Nanobody variants against the protease Prp

The target is the ribosomal processing cysteine protease Prp from Negativicoccus succinicivorans.

Target sequence: MILVETQVTDGFCTGFSVNGHADYAEHGSDIVCAAVSAVTLTTAGGLKEVAKFRGHYETQSGMLTVQLTDAPDARSQLLIETMLNGLRQIQAQYPERLTIRERRR

Starting nanobody, numbered sequentially along the chain: QVQLVESGGGVVQPGRSLRLSCAASGFTSDDYVMGWYRQAPGKQRELVAYIISSLGFIRYADSVKGRFTISRDNSKNTMYLQMNSLKPEDTAVYYCARKDLSGPELDYWGQGTQVTVSS

Modelled complex:
């Protein structure tokens, strides 16, 4: 089970985390983990390296964390909404493998 | 050549409504993100609402959800912000901004329109 959580402040997303790859890797190639990683890492790279949003970007085995310190902006929301659209398509194909959850402040 | 012009600001009493307009000219793409931002004196500019044209997504800040409505008239290339049930906390300069999805380098900003909500 992979868990993607978005952090929401005043209705806008300020970050997200991805956890839970370890249980799936035990059986060799893991198409769901690969798909989620591709979508979420590309988004983190787009935020950090292309759009230059400041924040805390951390990657560890089985975990990704993004916490933006710049204020929400239509550009950051575009990137994050695009990521969520892709993740929802993965979730539709593998509903017991991926959970997408929102945390509000 | 690219221009955004806000209008519709003014001074109103609490509980009243205003409709802001953002007229766009010189843009060549139908794929864009547009947003309304506001800046109160002494505060950082904050996102109020946005629309992603190609995906049809519209989102609002929690502080305005249920009171403000974003809409578009594509025949006039104009975005609107209908602001109902206005509160003193909504007092700010309101800006529209646009980024064409085919051209990633620049945000285009209007000059702003003042909204003042006071008794």

All structures and binding outcomes described here come from computation, and none has been measured.

1. The variant changes binder tyrosine 50 to histidine in CDR2. Tyr50 rests against target Phe12 and Gln77 and hydrogen-bonds to Glu81. Predicted binding is weaker, so the starting design remains the running best. The variant has no reliable modelled placement, but the shorter histidine may be unable to supply both the packing and the hydrogen bond.

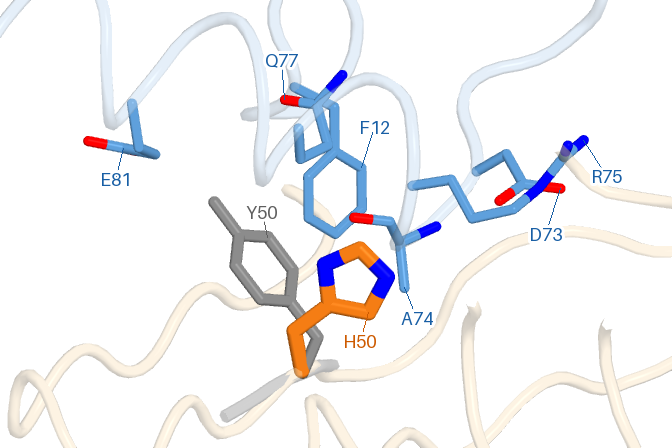
Tyrosine 50 (gray) to histidine (orange), overlaid on the earlier pose, with target residues including Phe12, Gln77 and Glu81 in blue. These views use one predicted model apiece and draw its polar contacts as dashes; the text goes by what most predictions agree on, which may be fewer bonds.

2. Two binder substitutions come together: valine 33 to isoleucine in CDR1 and arginine 59 to leucine in CDR2. Val33 touches target Ala74 and Leu78, while Arg59 forms a salt bridge with target Glu81. The pair underperforms the running best in silico. Its contacts are uncertain. Leucine cannot form the salt bridge and isoleucine may crowd its site, but their effects cannot be separated.

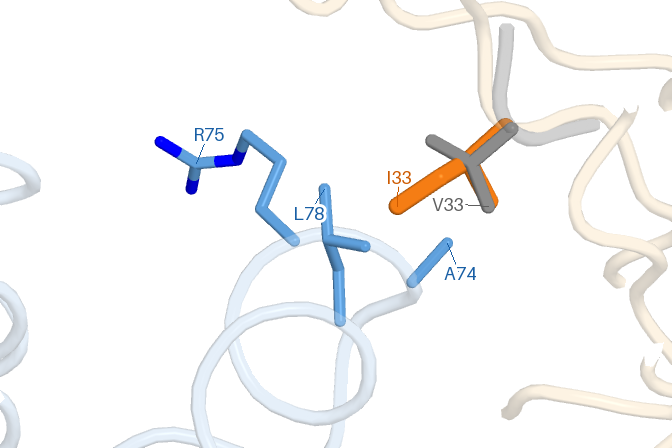
Valine 33 to isoleucine, overlaid on the earlier pose, with target Ala74, Arg75 and Leu78.

3. Changing binder tyrosine 50 to serine replaces the side chain that meets target Phe12, Gln77 and Glu81. The modelled interaction gets weaker, and no dependable pose emerges. Serine keeps a hydroxyl, but it has no ring for packing and is probably too short to reach Glu81.

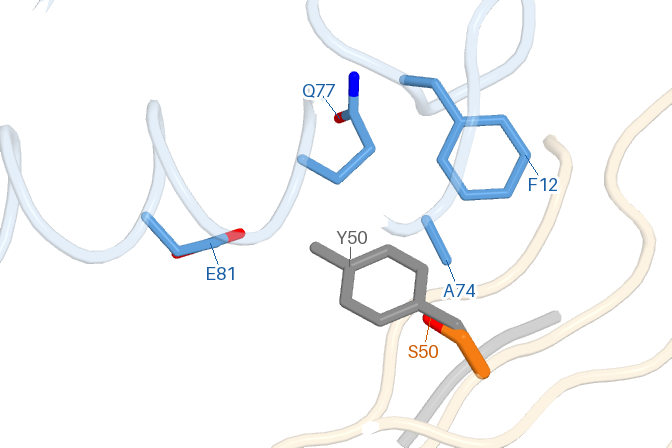
Tyrosine 50 to serine, overlaid on the earlier pose, near target Phe12, Gln77 and Glu81.

4. In the binder's CDR2, tyrosine 50 to leucine is paired with isoleucine 52 to aspartate. Tyr50 contacts target Phe12, Gln77 and Glu81, and Ile52 lies against target Leu78. The combination is computed to be unfavorable, with an uncertain binding geometry. Either substitution could be responsible: leucine lacks the hydroxyl, and aspartate would bring negative charge to a hydrophobic spot near target Glu81.

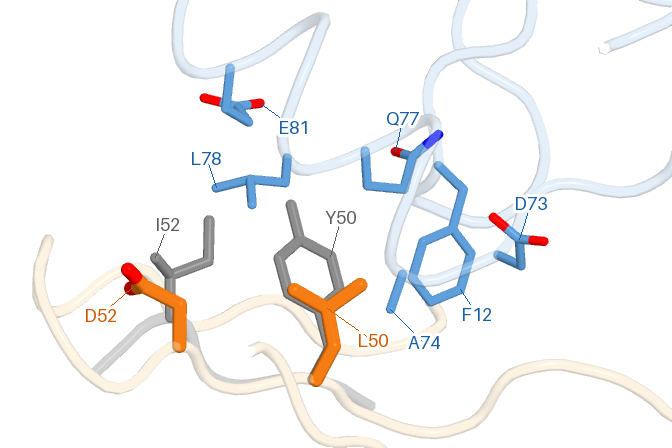
Tyrosine 50 to leucine and isoleucine 52 to aspartate, near target Phe12, Gln77, Leu78 and Glu81.

5. The substitution is binder phenylalanine 57 to threonine, at a CDR2 position whose ring lies against target Glu81. Predicted binding is stronger, and this variant becomes the running best. Thr57 keeps the Glu81 contact, and binder Arg59 gains packing against target Phe12. A polar side chain is plausibly a better neighbor for the carboxylate than a nonpolar ring.

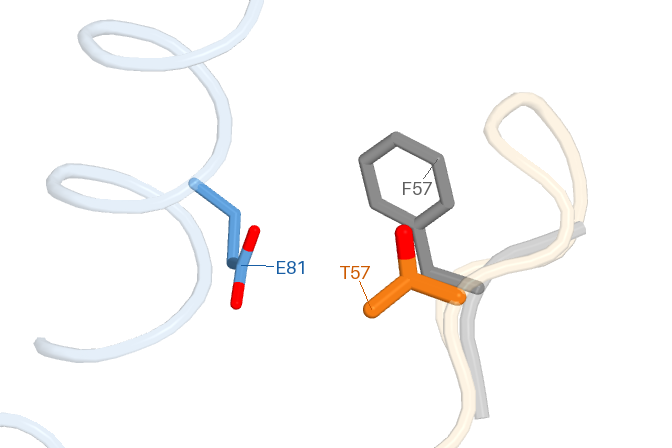
Phenylalanine 57 to threonine, beside target Glu81.

6. With Thr57 carried forward, the binder's CDR2 takes tyrosine 50 to histidine and leucine 55 to isoleucine. Both original residues touch target Glu81, and Tyr50 also meets target Phe12 and Gln77. Predicted binding is much weaker. The complex cannot be modelled with confidence. His50 is already unfavorable alone in variant 1, so it probably contributes, while the share of Ile55 is unknown.

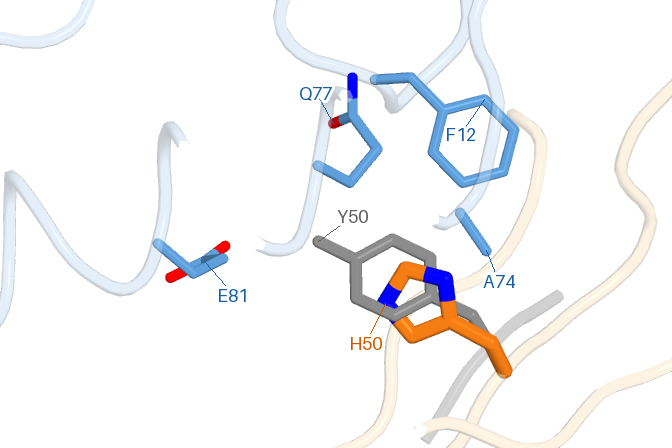
Tyrosine 50 to histidine, overlaid on the earlier pose, with target Phe12, Ala74, Gln77 and Glu81.

7. Binder threonine 57 to arginine puts a positive charge at a position that touches target Glu81. The substitution is predicted to be roughly neutral, and Thr57 stays. Arg57 packs against Glu81 and forms a salt bridge with it, but also approaches the positive target Arg88. The attraction and repulsion may cancel.

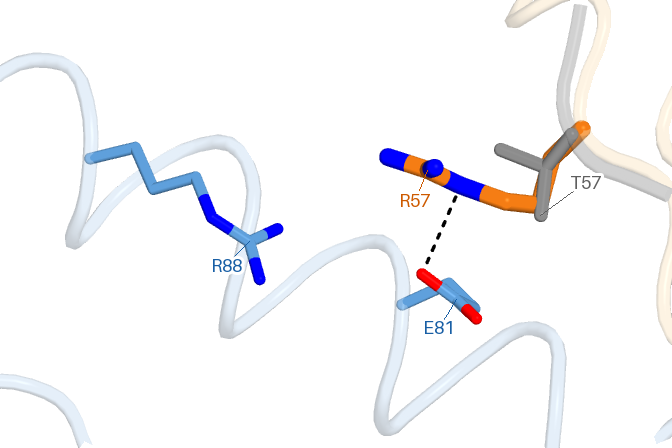
Threonine 57 to arginine, with target Glu81 and Arg88.

8. In CDR3, binder proline 104 to aspartate replaces a residue with no consistent target contact in the running best. The change is predicted to be strongly deleterious. No trustworthy pose results, and contacts do not explain the loss. Proline restricts the backbone, so it may help hold the loop in shape.

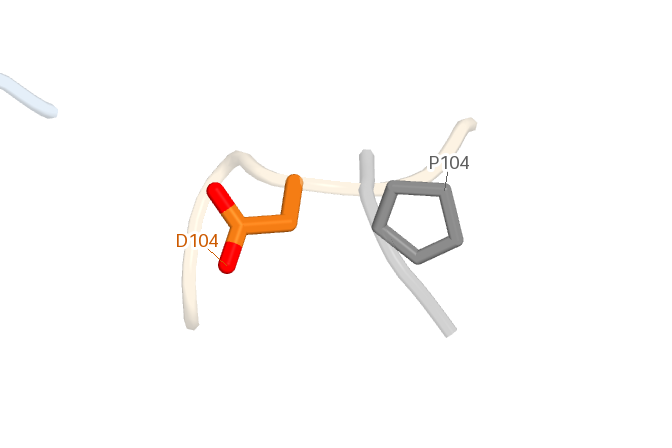
Proline 104 to aspartate, overlaid on the earlier pose, with no target residue near enough to draw.

9. This variant changes binder isoleucine 52 to methionine. In the running best, Ile52 sits against target Leu78 and Glu81. The modelled interaction gets far weaker, and the new contacts cannot be assigned reliably. Both residues are hydrophobic, which suggests that the compact, branched shape of isoleucine matters too.

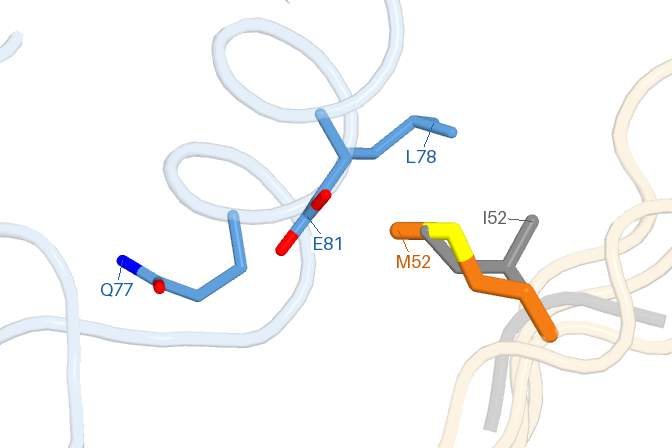
Isoleucine 52 to methionine, with target Gln77, Leu78 and Glu81.

10. Binder tyrosine 50 to leucine is combined with threonine 57 to asparagine. Tyr50 packs against target Phe12 and Gln77 and hydrogen-bonds to Glu81, which Thr57 also touches. The variant underperforms by a wide margin in silico, and its placement is unresolved. Loss of the tyrosine is the likelier cause, given variants 1 and 3, although the effect of Asn57 is not isolated.

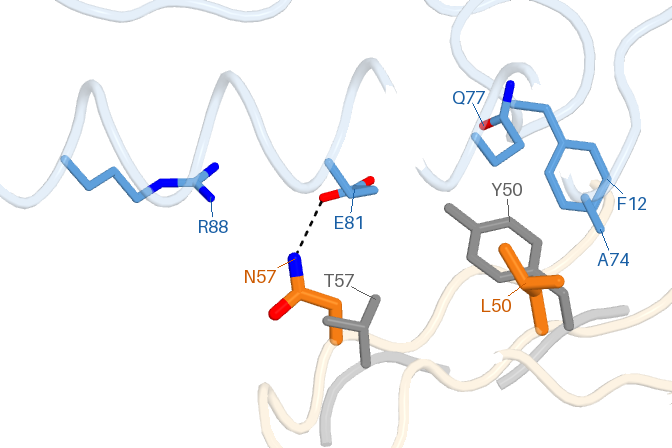
Tyrosine 50 to leucine and threonine 57 to asparagine, near target Phe12, Gln77, Glu81 and Arg88.

11. Binder threonine 57 to histidine places a polar ring where threonine meets target Glu81. Predicted binding is about the same, and the running best keeps Thr57. His57 hydrogen-bonds to Glu81, while binder Arg59 loses its packing against target Phe12, possibly an even trade. Since threonine, arginine and histidine fare alike, polarity seems to matter more here than size.

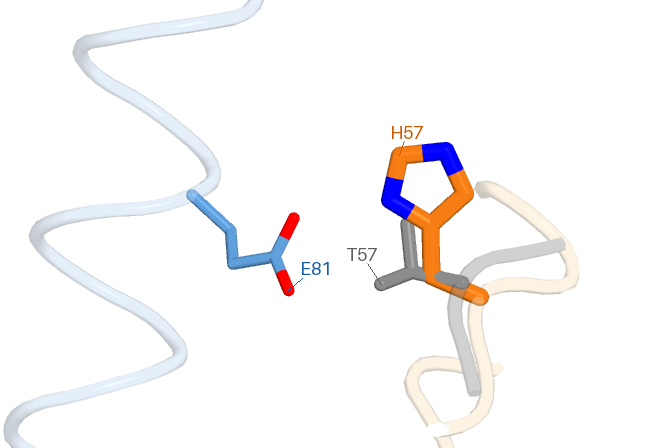
Threonine 57 to histidine, beside target Glu81.

12. The binder substitutions are tyrosine 50 to valine in CDR2 and aspartate 107 to phenylalanine in CDR3. Tyr50 engages target Phe12, Gln77 and Glu81, whereas Asp107 only grazes target Arg75 in the running best. The pair is computed to be highly unfavorable and yields no reliable pose. Valine lacks the tyrosine's ring and hydroxyl, and removing a negative charge near Arg75 may add to the cost.

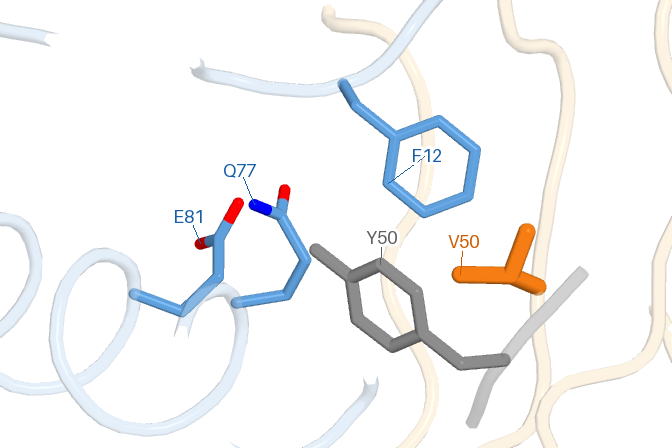
Tyrosine 50 to valine, with target Phe12, Gln77 and Glu81.

13. Binder lysine 99 to valine alters a CDR3 residue that lies against target Arg75. Predicted binding is much stronger, making this the running best. Val99 packs against both Ala74 and Arg75 of the target. In the binder framework, Tyr37 gains packing with target Asp73, and Leu47 loses contact with target Pro72. A compact, uncharged side chain probably fits better and avoids placing a positive charge beside Arg75.

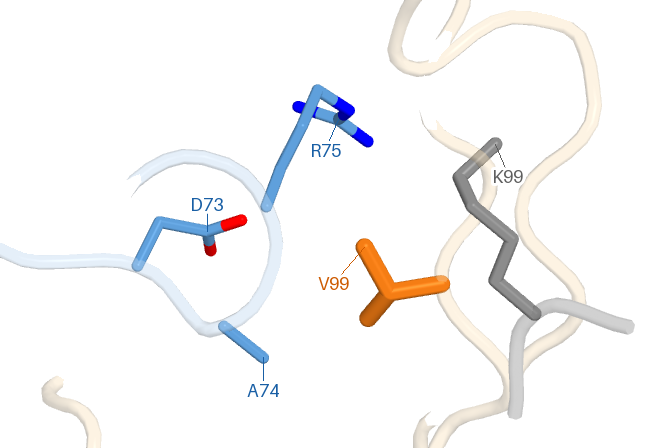
Lysine 99 to valine, with target Asp73, Ala74 and Arg75.

14. On the binder carrying Thr57 and Val99, CDR3 takes leucine 101 to tyrosine and glycine 103 to serine. Leu101 packs against target Leu79, and Gly103 makes only faint contact with target Arg75. The variant outperforms the running best in silico and replaces it. Tyr101 brushes target Ala51, Arg75, Leu78 and Leu79, while Ser103 just reaches Arg75. These light contacts do not explain the gain, and neither substitution can be credited alone.

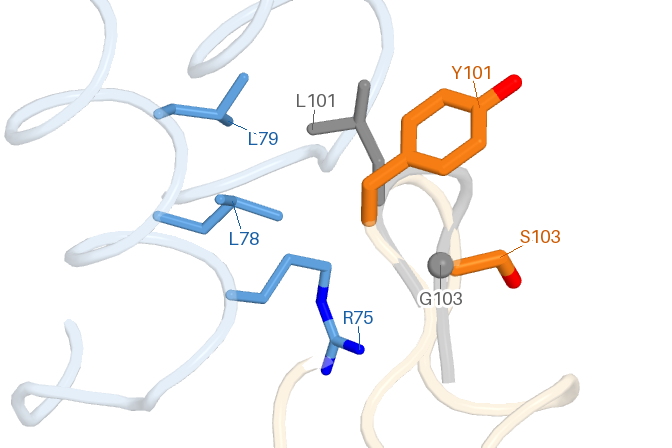
Leucine 101 to tyrosine and glycine 103 to serine, with target Arg75, Leu78 and Leu79.

15. Binder valine 33 to phenylalanine enlarges a CDR1 side chain that now touches target Leu78. The modelled interaction gets much weaker. Phe33 contacts target Ala74 and Leu78, and binder Arg59 gains a salt bridge with target Glu102, but binder Tyr37 loses its packing against target Asp73. Despite the added contacts, the ring may be too bulky to let the surrounding surfaces sit well together.

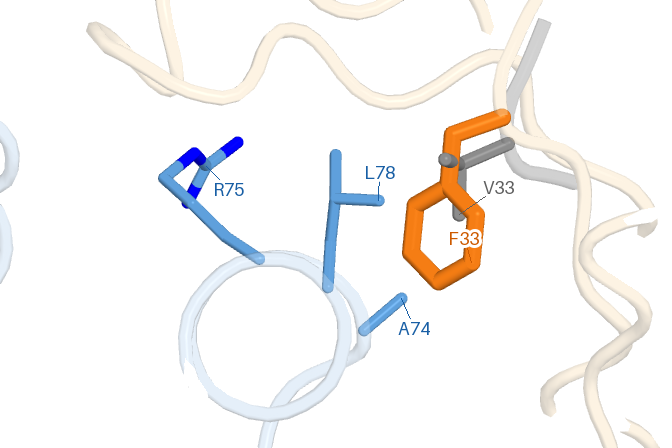
Valine 33 to phenylalanine, with target Ala74, Arg75 and Leu78.

16. Binder proline 104 to aspartate is applied to the current running best, where Pro104 rests against target Arg75. The substitution is computed to be very unfavorable. Asp104 hardly contacts Arg75 despite their opposite charges, and that arginine loses both its hydrogen bond to the backbone of binder Asp100 and its salt bridge with binder Asp107. As in variant 8, the proline probably supports the shape of CDR3.

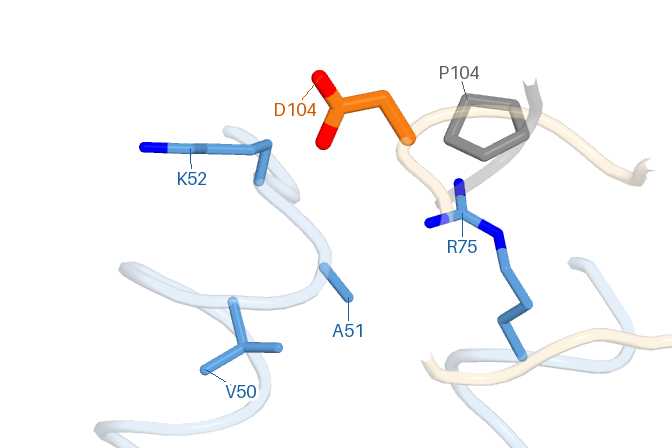
Proline 104 to aspartate, with target Val50, Ala51, Lys52 and Arg75.

17. Binder valine 99 to tryptophan introduces a large ring where valine meets target Ala74 and Arg75. Predicted binding is far weaker, so Val99 stays. Trp99 packs against target Arg75 and Leu78, and binder Val33 picks up target Ala74. However, binder Tyr37 and Leu47 lose their packing with target Asp73 and Ala74, respectively, and the backbone of binder Asp100 loses its hydrogen bond to target Arg75. Tryptophan likely takes up too much room.

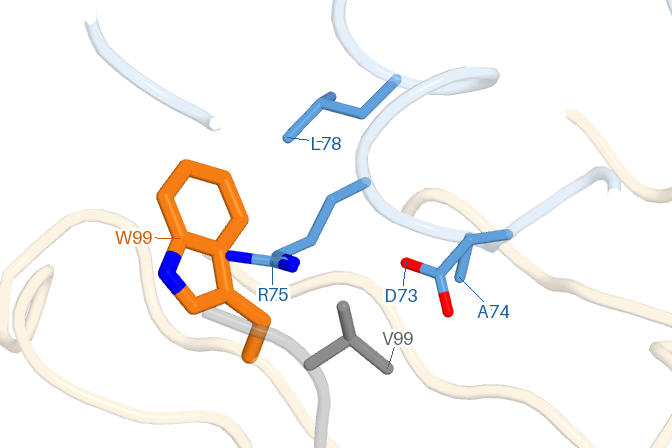
Valine 99 to tryptophan, with target Asp73, Ala74, Arg75 and Leu78.

The best design overall is variant 14, which carries phenylalanine 57 to threonine, lysine 99 to valine, leucine 101 to tyrosine and glycine 103 to serine. Its predicted binding is far stronger than that of the start, and its interface is modelled with confidence.

Final sequence: QVQLVESGGGVVQPGRSLRLSCAASGFTSDDYVMGWYRQAPGKQRELVAYIISSLGTIRYADSVKGRFTISRDNSKNTMYLQMNSLKPEDTAVYYCARVDYSSPELDYWGQGTQVTVSS

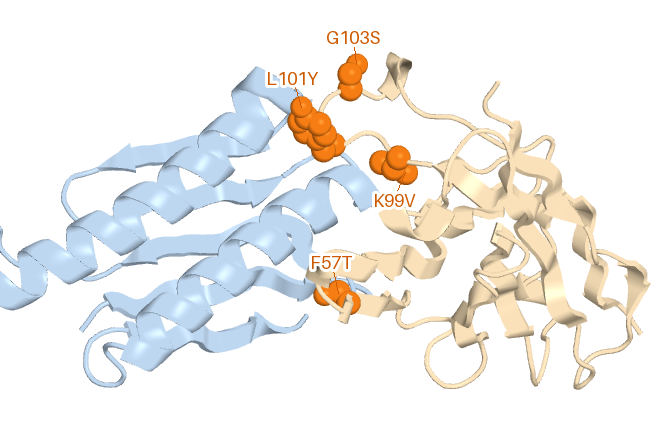
The whole final complex, with the target in pale blue, the binder in pale orange and the side chains that differ from the start as orange spheres.

The predictions favor a binder that covers the target's helical face from Ala74 to Asn85, along with nearby Asp73 and Phe12. In CDR2, they favor Tyr50, whose ring and hydroxyl span target Phe12, Gln77 and Glu81, the branched hydrophobic Ile52 against target Leu78, and a polar residue at position 57. Binder Arg59 supplies a salt bridge to target Glu81, and binder Leu55 packs against Glu81 and Asn85, though neither is varied alone. Framework residues Tyr37, Leu47, Ala61 and Asp62 extend the modelled interface, but their importance is untested.

Around target Ala74, Arg75 and Leu78, the predictions favor compact hydrophobic side chains, with valine at binder positions 33 and 99. They also favor binder Pro104, which appears to help the Asp100 backbone and Asp107 engage target Arg75, and binder Tyr101 and Ser103 as a pair. The changes to avoid in the binder are smaller replacements for Tyr50, methionine at 52, large aromatic rings at 33 or 99, lysine at 99, phenylalanine at 57 and aspartate at 104.